A tyrosine lay among the exposed strands of the target, an SRPBCC domain-containing protein from Bacteroidota, offering a ring to rest against and a hydroxyl for hydrogen bonding. A 74-residue minibinder was modelled across this surface and altered in rounds, each starting from the best design so far, the baseline. All structures and outcomes described here were computed rather than measured.

Target sequence: MQQQDYHCSITAPISAEEAFESIANVPAWWAKHFEGSSTALHDVFTVRFGTTNVTFEITELIPGKRVVWYVTDCYLDFIEDKHEWTGTSVVWEVSADGDSTRIDMTHLGLVPQAECYGQCQAGWDDHIKNSLVKYMTEHAGMPV

Starting binder: MKVKIKKYGNKIYILLKAEFKNGIIPPLSAKIKKGKGGKPEVQIFEYISREKLENYEELKEAIEELLKLVKENL

Modelled complex:
């Protein structure tokens, strides 16, 4: 049986530095309710969507190339396994794609067997493919 | 090594951060779900880059510590 972590790939006509900075500007494309800092190694930040919240620590950062958001705690109000993201990692990789920049995001530990998978897949797809892309290309993200 | 153990009902989350010689702390995590009938379910989460493999012995020690902590919390 094949098990696949959630993965999403997008391309945008901006520099790798701009893409990397855009990903880091979490309140501009993902969550209006943002506490902490998300720009430096070991930064801690929390995003909130009503009673649902997730706390991250940045555990790897290579400017313009890679950042890893390690989930240290969460409360996923919409499922029974409220802490299901705890211990997973969101891995962002930025690379050249001709004159554009490619962004790959892998959520290590978010697999189809997870209770939240359908909702979390839909949420990531929407925020990355629509909101983050619109933020990077039009400076008009759609955080919730 | 720094360890946090978070317990929520029948679930235990073990978060282990190890320090490598190059200063990068690799997060290793385990989730234990205590099921009925005494058979726990265990998931182990780790992110290991190729750069971190240069620290094979330290990584091995961290993984062994994670497994020991899992066993202690079954």
């Amino acid at each position: 049986m094949q098990q696949q972590d959630y993965h999403c790939s997008i391309t945008a006509p901006i520099s790798a530095e701009e893409a990397f900075e855009s990903i880091a500007n979490v309140p501009a494309w993902w969550a209006k309710h943002f506490e902490g800092s998300s720009t430096a190694l070991h930064d801690v930040f929390t995003v909130r969507f009503g009673t649902t919240n997730v706390t991250f620590e940045i555990t790897e950062l290579i400017p313009g190339k890679r950042v890893v958001w390690y989930v240290t705690d969460c409360y996923l109000d919409f499922i029974e396994d409220k802490h299901e993201w705890t211990g997973t990692s969101v891995v962002w990789e930025v690379s050249a794609d001709g004159d554009s920049t490619r962004i790959d995001m892998t959520h290590l530990g978010l697999v189809p067997q997870a209770e939240c998978y359908g909702q979390c897949q839909a949420g990531w797809d929407d925020h990355i493919k629509n909101s983050l892309v619109k933020y990077m290309t039009e400076h008009a993200g759609m955080p919730v | 090594m720094k360890v946090k153990i978070k317990k929520y009902g029948n679930k235990i989350y073990i978060l282990l951060k190890a320090e490598f010689k190059n200063g990068i702390i690799p997060p290793l995590s385990a989730k234990i779900k205590k099921g009925k009938g005494g058979k726990p379910e265990v998931q182990i989460f780790e992110y290991i880059s190729r750069e971190k493999l240069e620290n094979y012995e330290e990584l091995k020690e961290a993984i062994e510590e994670l497994l020991k902590l899992v066993k202690e919390n079954l």

That tyrosine, target Tyr70, met Pro27 and Ser29 of the binder's third strand. To one side, binder Tyr8 and Tyr13 leaned on target His83 and hydrogen-bonded to target Asp73 and Asp81, respectively. Elsewhere, binder Phe45 covered target Gly87 and Gly109, while binder Tyr47 lay on a hydrophobic patch formed by target Val68, Val91 and Leu108.

Round 1 introduced p.Val70Ile, and the predicted consequence was roughly preserved binding. Position 70, in the binder's second helix, made no steady contact with the target as either valine or isoleucine, so the extra carbon presumably had nothing to add at the interface. The change was not kept.

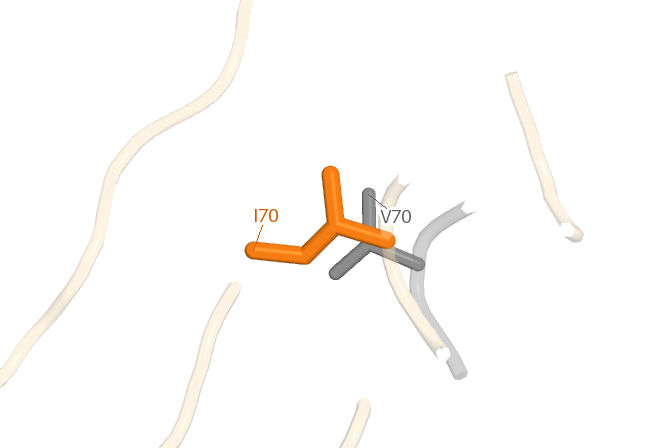
The p.Val70Ile site is shown with the old side chain gray and the new one orange; target residues, blue in close-ups, are too distant to appear. Throughout, dashed lines are the polar contacts of just the one model drawn; the description keeps to bonds found in a majority of the models.

In round 2, p.Phe45Gln and p.Ser49Lys made the modelled interaction far weaker than the baseline's. Phe45, on the binder's fourth strand, had covered the target glycines, while loop residue Ser49 had only grazed target Glu60 and Arg66. The variant could not be placed reliably, so its new contacts were unknown. Glycines leave the backbone open to a flat ring, and a flexible, polar glutamine may have covered it poorly, although a lysine near target Arg66 could also have hurt.

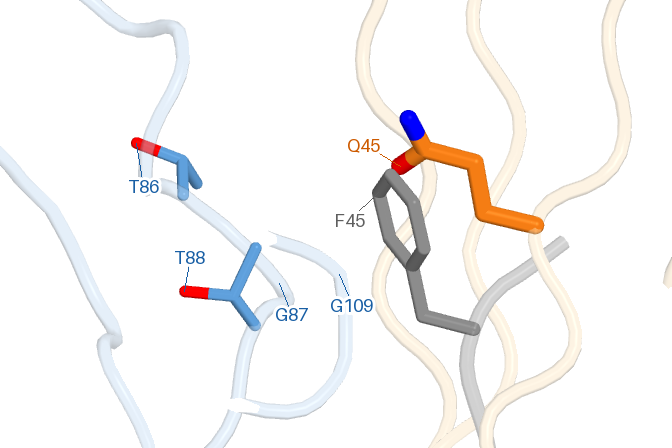
The p.Phe45Gln change is shown beside target Thr86, Gly87, Thr88 and Gly109.

When p.Ser29Glu and p.Phe45Leu went into the binder in round 3, predicted affinity fell sharply. Binder Ser29 had hydrogen-bonded to target Tyr70 and to the backbone of Gly87, a glycine that binder Phe45 also touched. No dependable pose emerged. Glutamate may have been too large for the serine's place, and leucine, though hydrophobic, lacked a flat face; the two effects could not be separated.

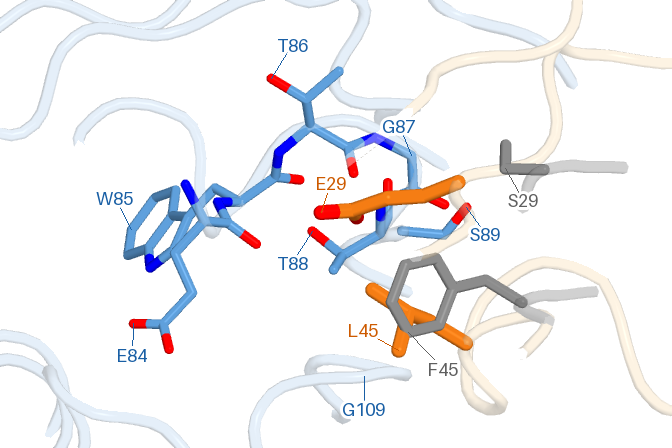
The p.Ser29Glu and p.Phe45Leu variant is laid onto the earlier pose, near the target stretch from Glu84 to Ser89 and Gly109.

In round 4, p.Lys11Arg seemed to leave predicted affinity about where it was. Lys11, on the binder's second strand, had rested against target Asp81. Arginine kept that contact and added a salt bridge, but an exposed ion pair competes with water, which may explain why it brought no clear gain. The baseline kept its lysine.

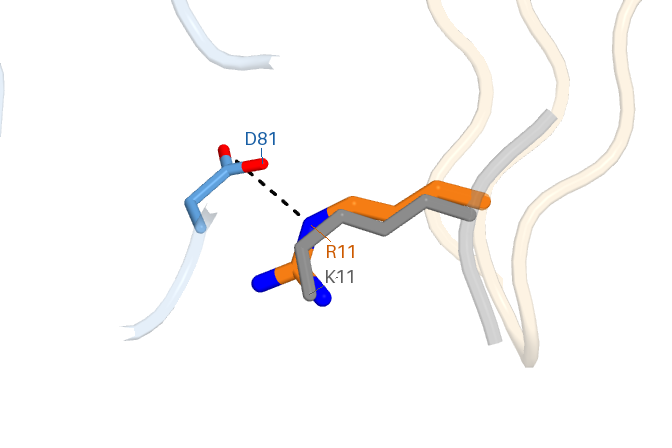
The p.Lys11Arg change is shown beside target Asp81.

The round 5 binder, bearing p.Tyr8Arg, p.Lys11Ala and p.Phe45Tyr, was predicted to stick far worse than the baseline. Tyr8, on the binder's first strand, had engaged target Asp73 and His83, while Lys11 had touched target Asp81 and Phe45 the glycines. The new arrangement was too uncertain to read. Losing the ring at position 8, shortening position 11 or adding a hydroxyl at position 45 could each have contributed.

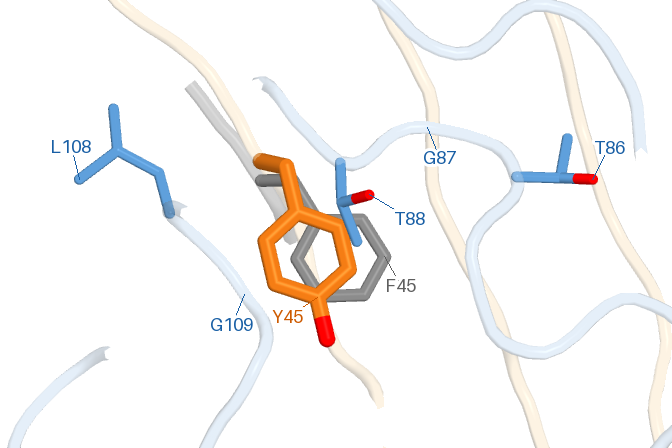
The p.Phe45Tyr change is shown with target Thr86, Gly87, Thr88, Leu108 and Gly109.

Round 6 paired p.Lys4Glu with p.Lys52Leu, and the computed consequence was strengthened binding. Position 4, on the binder's first strand, had no steady target contact before or after. In the first helix, Lys52 had formed a salt bridge with target Glu60, which leucine merely brushed. Elsewhere, binder Glu19 gained packing and a hydrogen bond with target His42, and binder Ile25 reached target Thr59. Binder Pro27 left that threonine, and binder Ser29 lost its bond to target Tyr70. A small resettling of the interface may have outweighed the lost salt bridge, but neither change could be credited alone. Both entered the baseline.

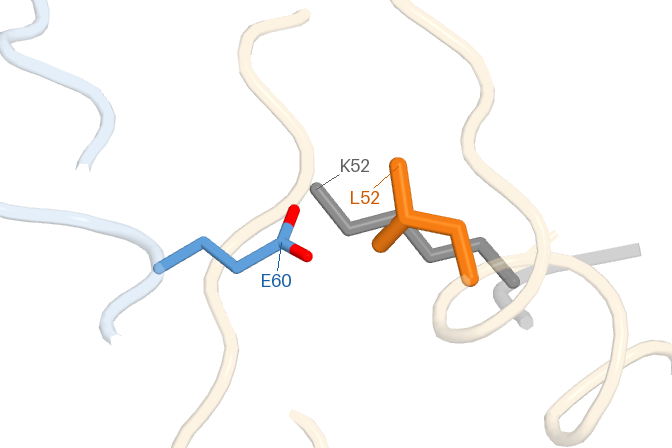
The p.Lys52Leu change is shown beside target Glu60.

Relative to this new baseline, p.Tyr13Glu and p.Ile25Leu made the predicted interaction far weaker in round 7. Tyr13, on the binder's second strand, had hydrogen-bonded to target Asp81 and lain against His83 and Thr86. Ile25, on its third strand, had touched target His42 and Thr59, pairing with the latter backbone to backbone. The variant found no reliable placement. Replacing a ring with a negative charge beside an aspartate was a plausible cause, though leucine's different branching may also have mattered.

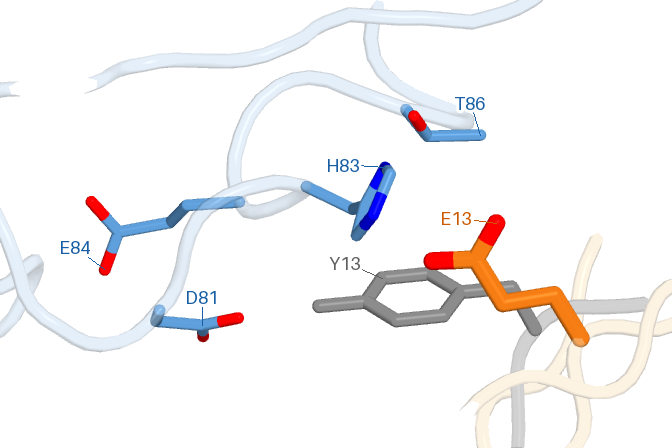
The p.Tyr13Glu change is shown with target Asp81, His83, Glu84 and Thr86.

When round 8 put p.Lys11Arg, p.Pro27Ala and p.Val70Ile into the binder, computed affinity fell steeply. Arginine again bridged to target Asp81, alanine lost the proline's faint touch on target Tyr70 and Ser89, and isoleucine stayed out of contact. Binder Glu19 let go of target His42, which gained a backbone hydrogen bond with binder Asn22. Binder Leu15 left target Tyr70, while binder Pro26 settled against that tyrosine and target Thr59. These exchanges did not clearly explain so large a loss.

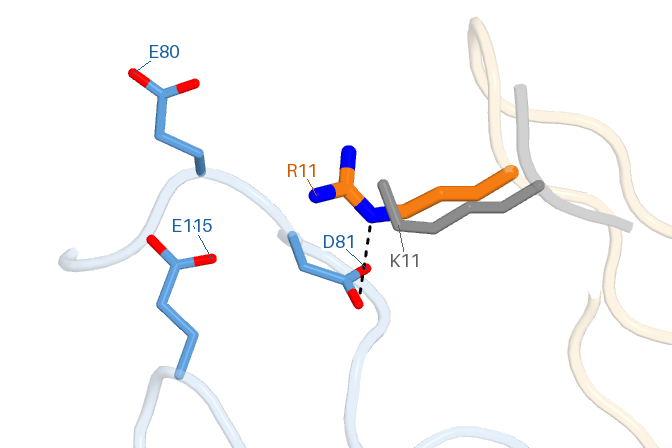
The p.Lys11Arg change is shown with target Glu80, Asp81 and Glu115.

In round 9, p.Tyr13Asn and p.Leu15Ile appeared to leave predicted affinity much lower. These neighbours on the binder's second strand had shared target Thr86, with Leu15 also reaching target Tyr70 and Thr72. No trustworthy pose remained. Asparagine can hydrogen-bond but lacks tyrosine's reach and broad face, and isoleucine branches closer to the backbone than leucine, so either may have loosened the packing.

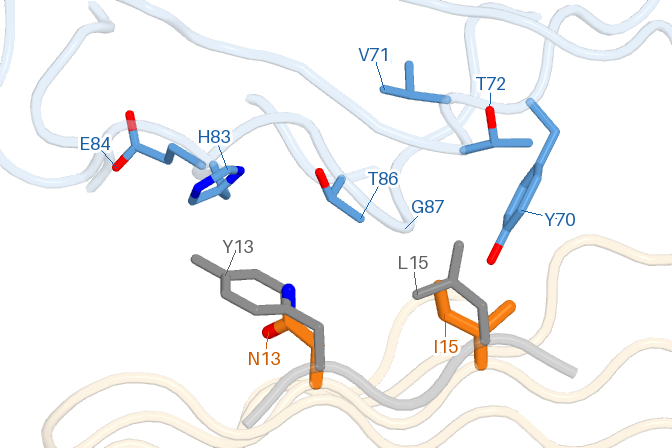
The p.Tyr13Asn and p.Leu15Ile changes are shown among target residues including Tyr70, Thr72, His83 and Thr86.

The round 10 binder, bearing p.Pro27Ala, p.Glu46Ala and p.Val70Ile, was expected to stick better than the baseline. This time binder Ala27 sat against target Tyr70. In a binder loop, Ala46 grazed target Leu108, whereas glutamate had made no steady contact, and the adjacent Tyr47 gained packing against target Glu60, Arg66 and Val68. Binder Ile70 still made no steady contact. Round 8 had shared two of these changes, so the contrast suggested that removing Glu46 helped the loop settle, although the absence of p.Lys11Arg was another difference. All three changes were carried forward.

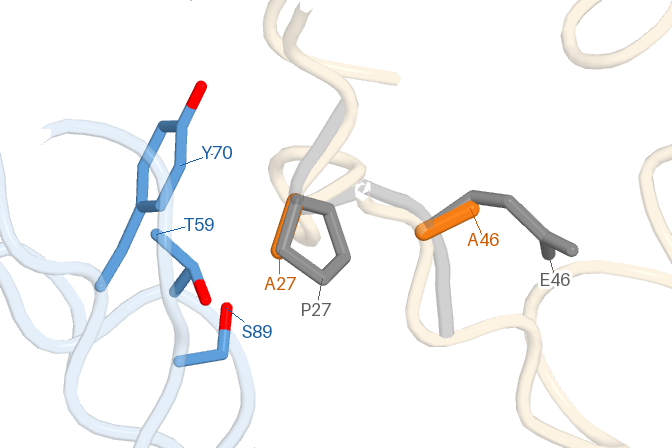
The p.Pro27Ala and p.Glu46Ala changes are shown with target Thr59, Tyr70 and Ser89.

Round 11 tested p.Pro26Ala alone, and the predicted consequence was stronger binding. The proline, on the binder's third strand, had only skimmed target Tyr70, and alanine made no steady contact. However, binder Lys17 now lay against target Glu57 and Tyr70, and binder Ser29 regained its hydrogen bond to that tyrosine. A backbone hydrogen bond from binder Leu28 to the same tyrosine disappeared, as did contact between binder Phe45 and target Thr88. Proline constrains the backbone and often distorts strands, so the benefit was probably indirect. The change joined the baseline.

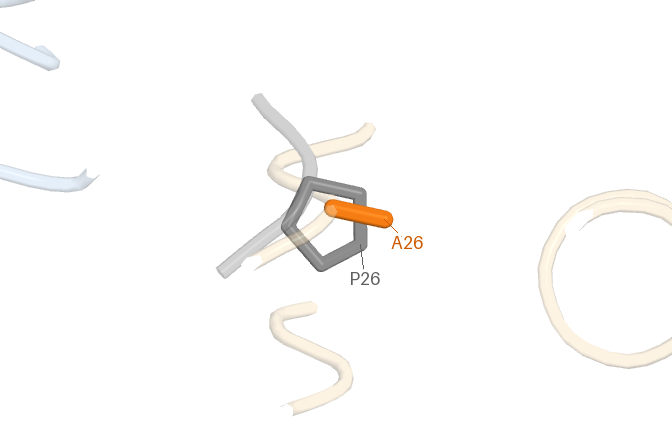
The p.Pro26Ala site is shown, with no target residue near enough to be drawn.

In round 12, p.Ile25Val and p.Tyr47Lys made the modelled interaction far weaker than the baseline's. Valine still touched target Thr59 but lost the backbone bond to it and the contact with target His42. Binder Tyr47 had spanned the hydrophobic patch and hydrogen-bonded to target Arg66. Lysine packed only against target Val91 and brought a positive charge near that arginine, while binder Ser49 lost a hydrogen bond to target Glu60. The lysine's new salt bridge with target Glu93 apparently could not repay these losses.

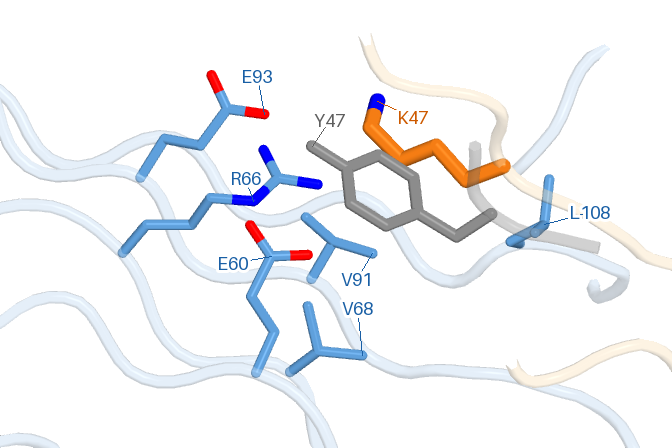
The p.Tyr47Lys change is shown with target Glu60, Arg66, Val68, Val91, Glu93 and Leu108.

When p.Tyr8Arg and p.Lys11Ser were introduced in round 13, predicted affinity dropped a long way. The original residues had met target Asp73, His83 and Asp81, and the variant could not be positioned with confidence. Arginine might have looked suitable near aspartates, but this result and round 5 hinted that the ring against the histidine mattered more. Both rounds also removed binder Lys11, leaving the cause uncertain.

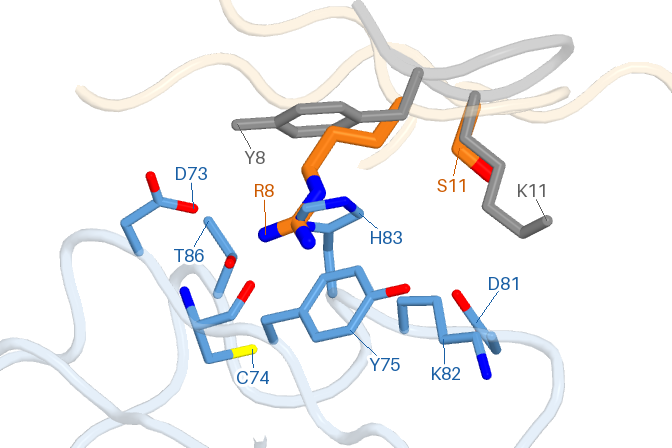
The p.Tyr8Arg and p.Lys11Ser variant is laid onto the earlier pose, near target residues including Asp73, Asp81 and His83.

In round 14, p.Tyr47Leu and p.Glu51Phe seemed to leave computed affinity far lower. Leucine retained contact with target Val68 and Leu108 but no longer engaged Glu60, Arg66 or Val91. Glu51, in the binder's first helix, had bridged to target Arg66 despite lying near target Glu60, whereas phenylalanine found no steady partner. Binder Ser49 again lost its hydrogen bond. Purely hydrophobic side chains apparently served this charged rim poorly.

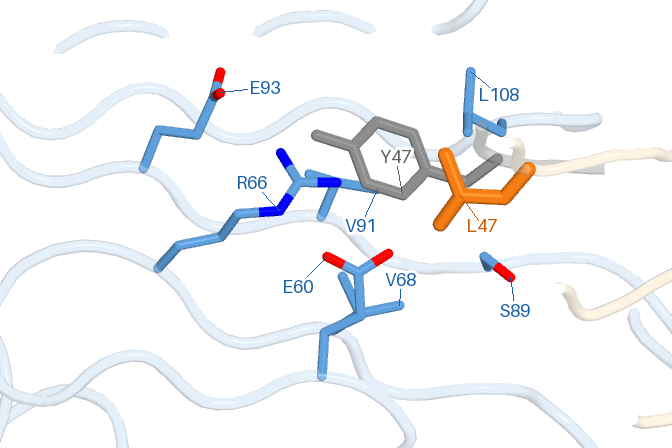
The p.Tyr47Leu change is shown among target residues including Arg66, Val68, Val91 and Leu108.

The round 15 binder, bearing p.Tyr8Lys, p.Phe45Ser and p.Glu51Gln, was predicted to hold on far less well than the baseline. The changes removed the ring against target His83, the ring over the target glycines and the charge paired with target Arg66. With no credible pose to inspect, the loss could not be apportioned among these sites.

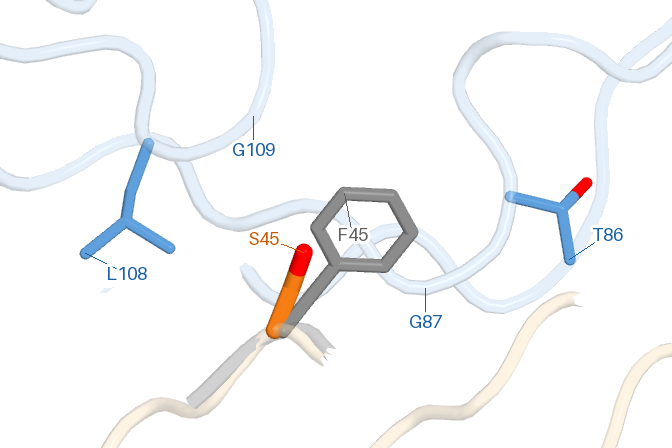
The p.Phe45Ser change is laid onto the earlier pose, beside target Thr86, Gly87, Leu108 and Gly109.

Round 16 combined p.Lys6Asp, p.Leu16Lys and p.Lys17Tyr, with greatly weakened binding as the predicted consequence. Lys6, on the binder's first strand, had bonded to the backbone of target Thr72 and bridged to Asp73. On its second strand, Lys17 had bridged to target Glu57 and lain against target Tyr70, which binder Leu16 scarcely reached. The variant's placement was unresolved. Losing both original lysines, and setting an aspartate opposite another, probably spoiled the charge match, though the change at position 16 could have contributed.

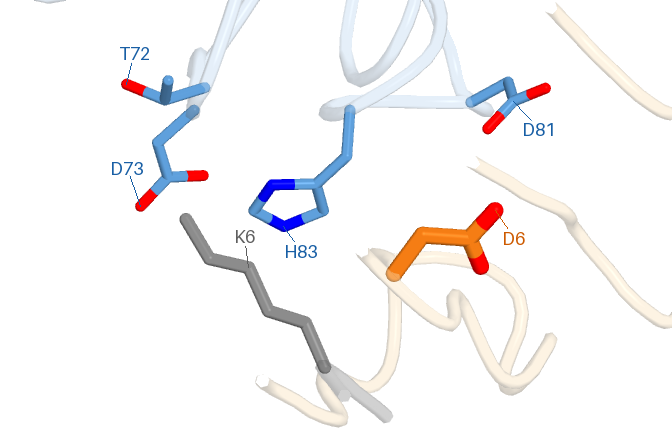
The p.Lys6Asp change is laid onto the earlier pose, beside target Thr72, Asp73, Asp81 and His83.

Relative to the baseline, p.Tyr13Leu and p.Gly23Arg made the computed interaction far weaker in round 17. Binder Tyr13 had hydrogen-bonded to target Asp81 and the backbone of His83, while Gly23, on the binder's third strand, had just brushed target Leu41. The model gave no firm pose. Leucine's side chain could not supply those bonds, but replacing a flexible glycine with a bulky arginine may also have disturbed the fit.

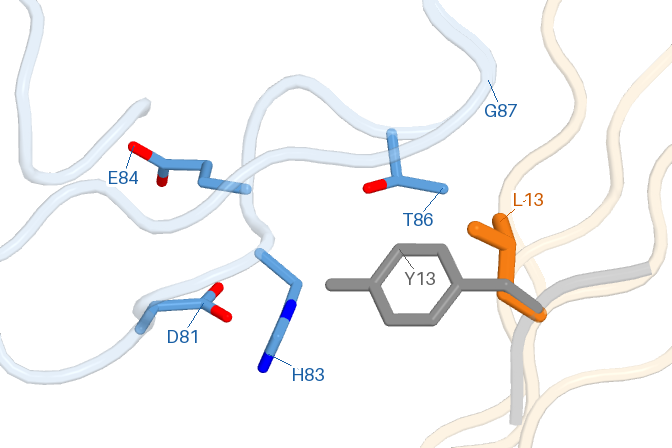
The p.Tyr13Leu change is laid onto the earlier pose, beside target Asp81, His83, Glu84, Thr86 and Gly87.

The best design overall was the baseline reached in round 11, carrying p.Lys4Glu, p.Pro26Ala, p.Pro27Ala, p.Glu46Ala, p.Lys52Leu and p.Val70Ile. It was predicted to bind far better than the starting binder, with a confidently modelled interface.

Final binder: MKVEIKKYGNKIYILLKAEFKNGIIAALSAKIKKGKGGKPEVQIFAYISRELLENYEELKEAIEELLKLIKENL

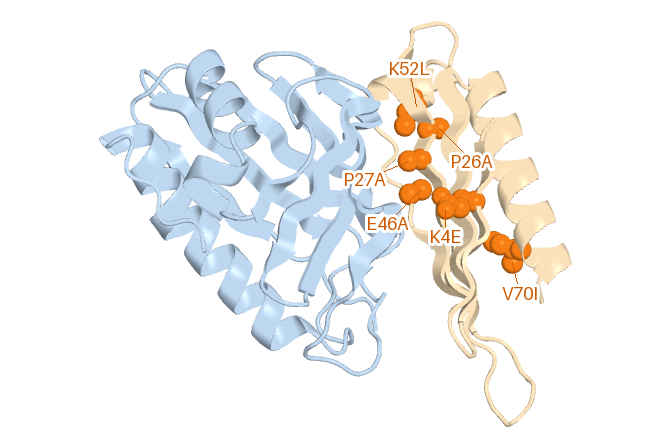
The whole final complex is shown with the target pale blue, the binder pale orange and the side chains that differ from the start as orange spheres.

For this target, the predictions favored an interface carried by aromatic rings: binder Tyr8 and Tyr13 against target His83 and the nearby aspartates, binder Phe45 over the glycines, and binder Tyr47 spanning the hydrophobic patch and target Arg66. Every variant that replaced one of these fared far worse, though always alongside other changes. The favored design also kept binder Lys6, Lys17 and Lys31 opposite target Asp73, Glu57 and Asp81, an acid at binder position 51 opposite target Arg66, and hydrophobic side chains at binder positions 15 and 25. Near target Tyr70, the predictions preferred a third strand with small residues, namely Ala26, Ala27 and Ser29, although only the gain from Ala26 was isolated and Ala27's outcome depended on its company. They argued against trading rings for charged or smaller side chains, placing like charges together, and assuming that an added salt bridge would improve a design.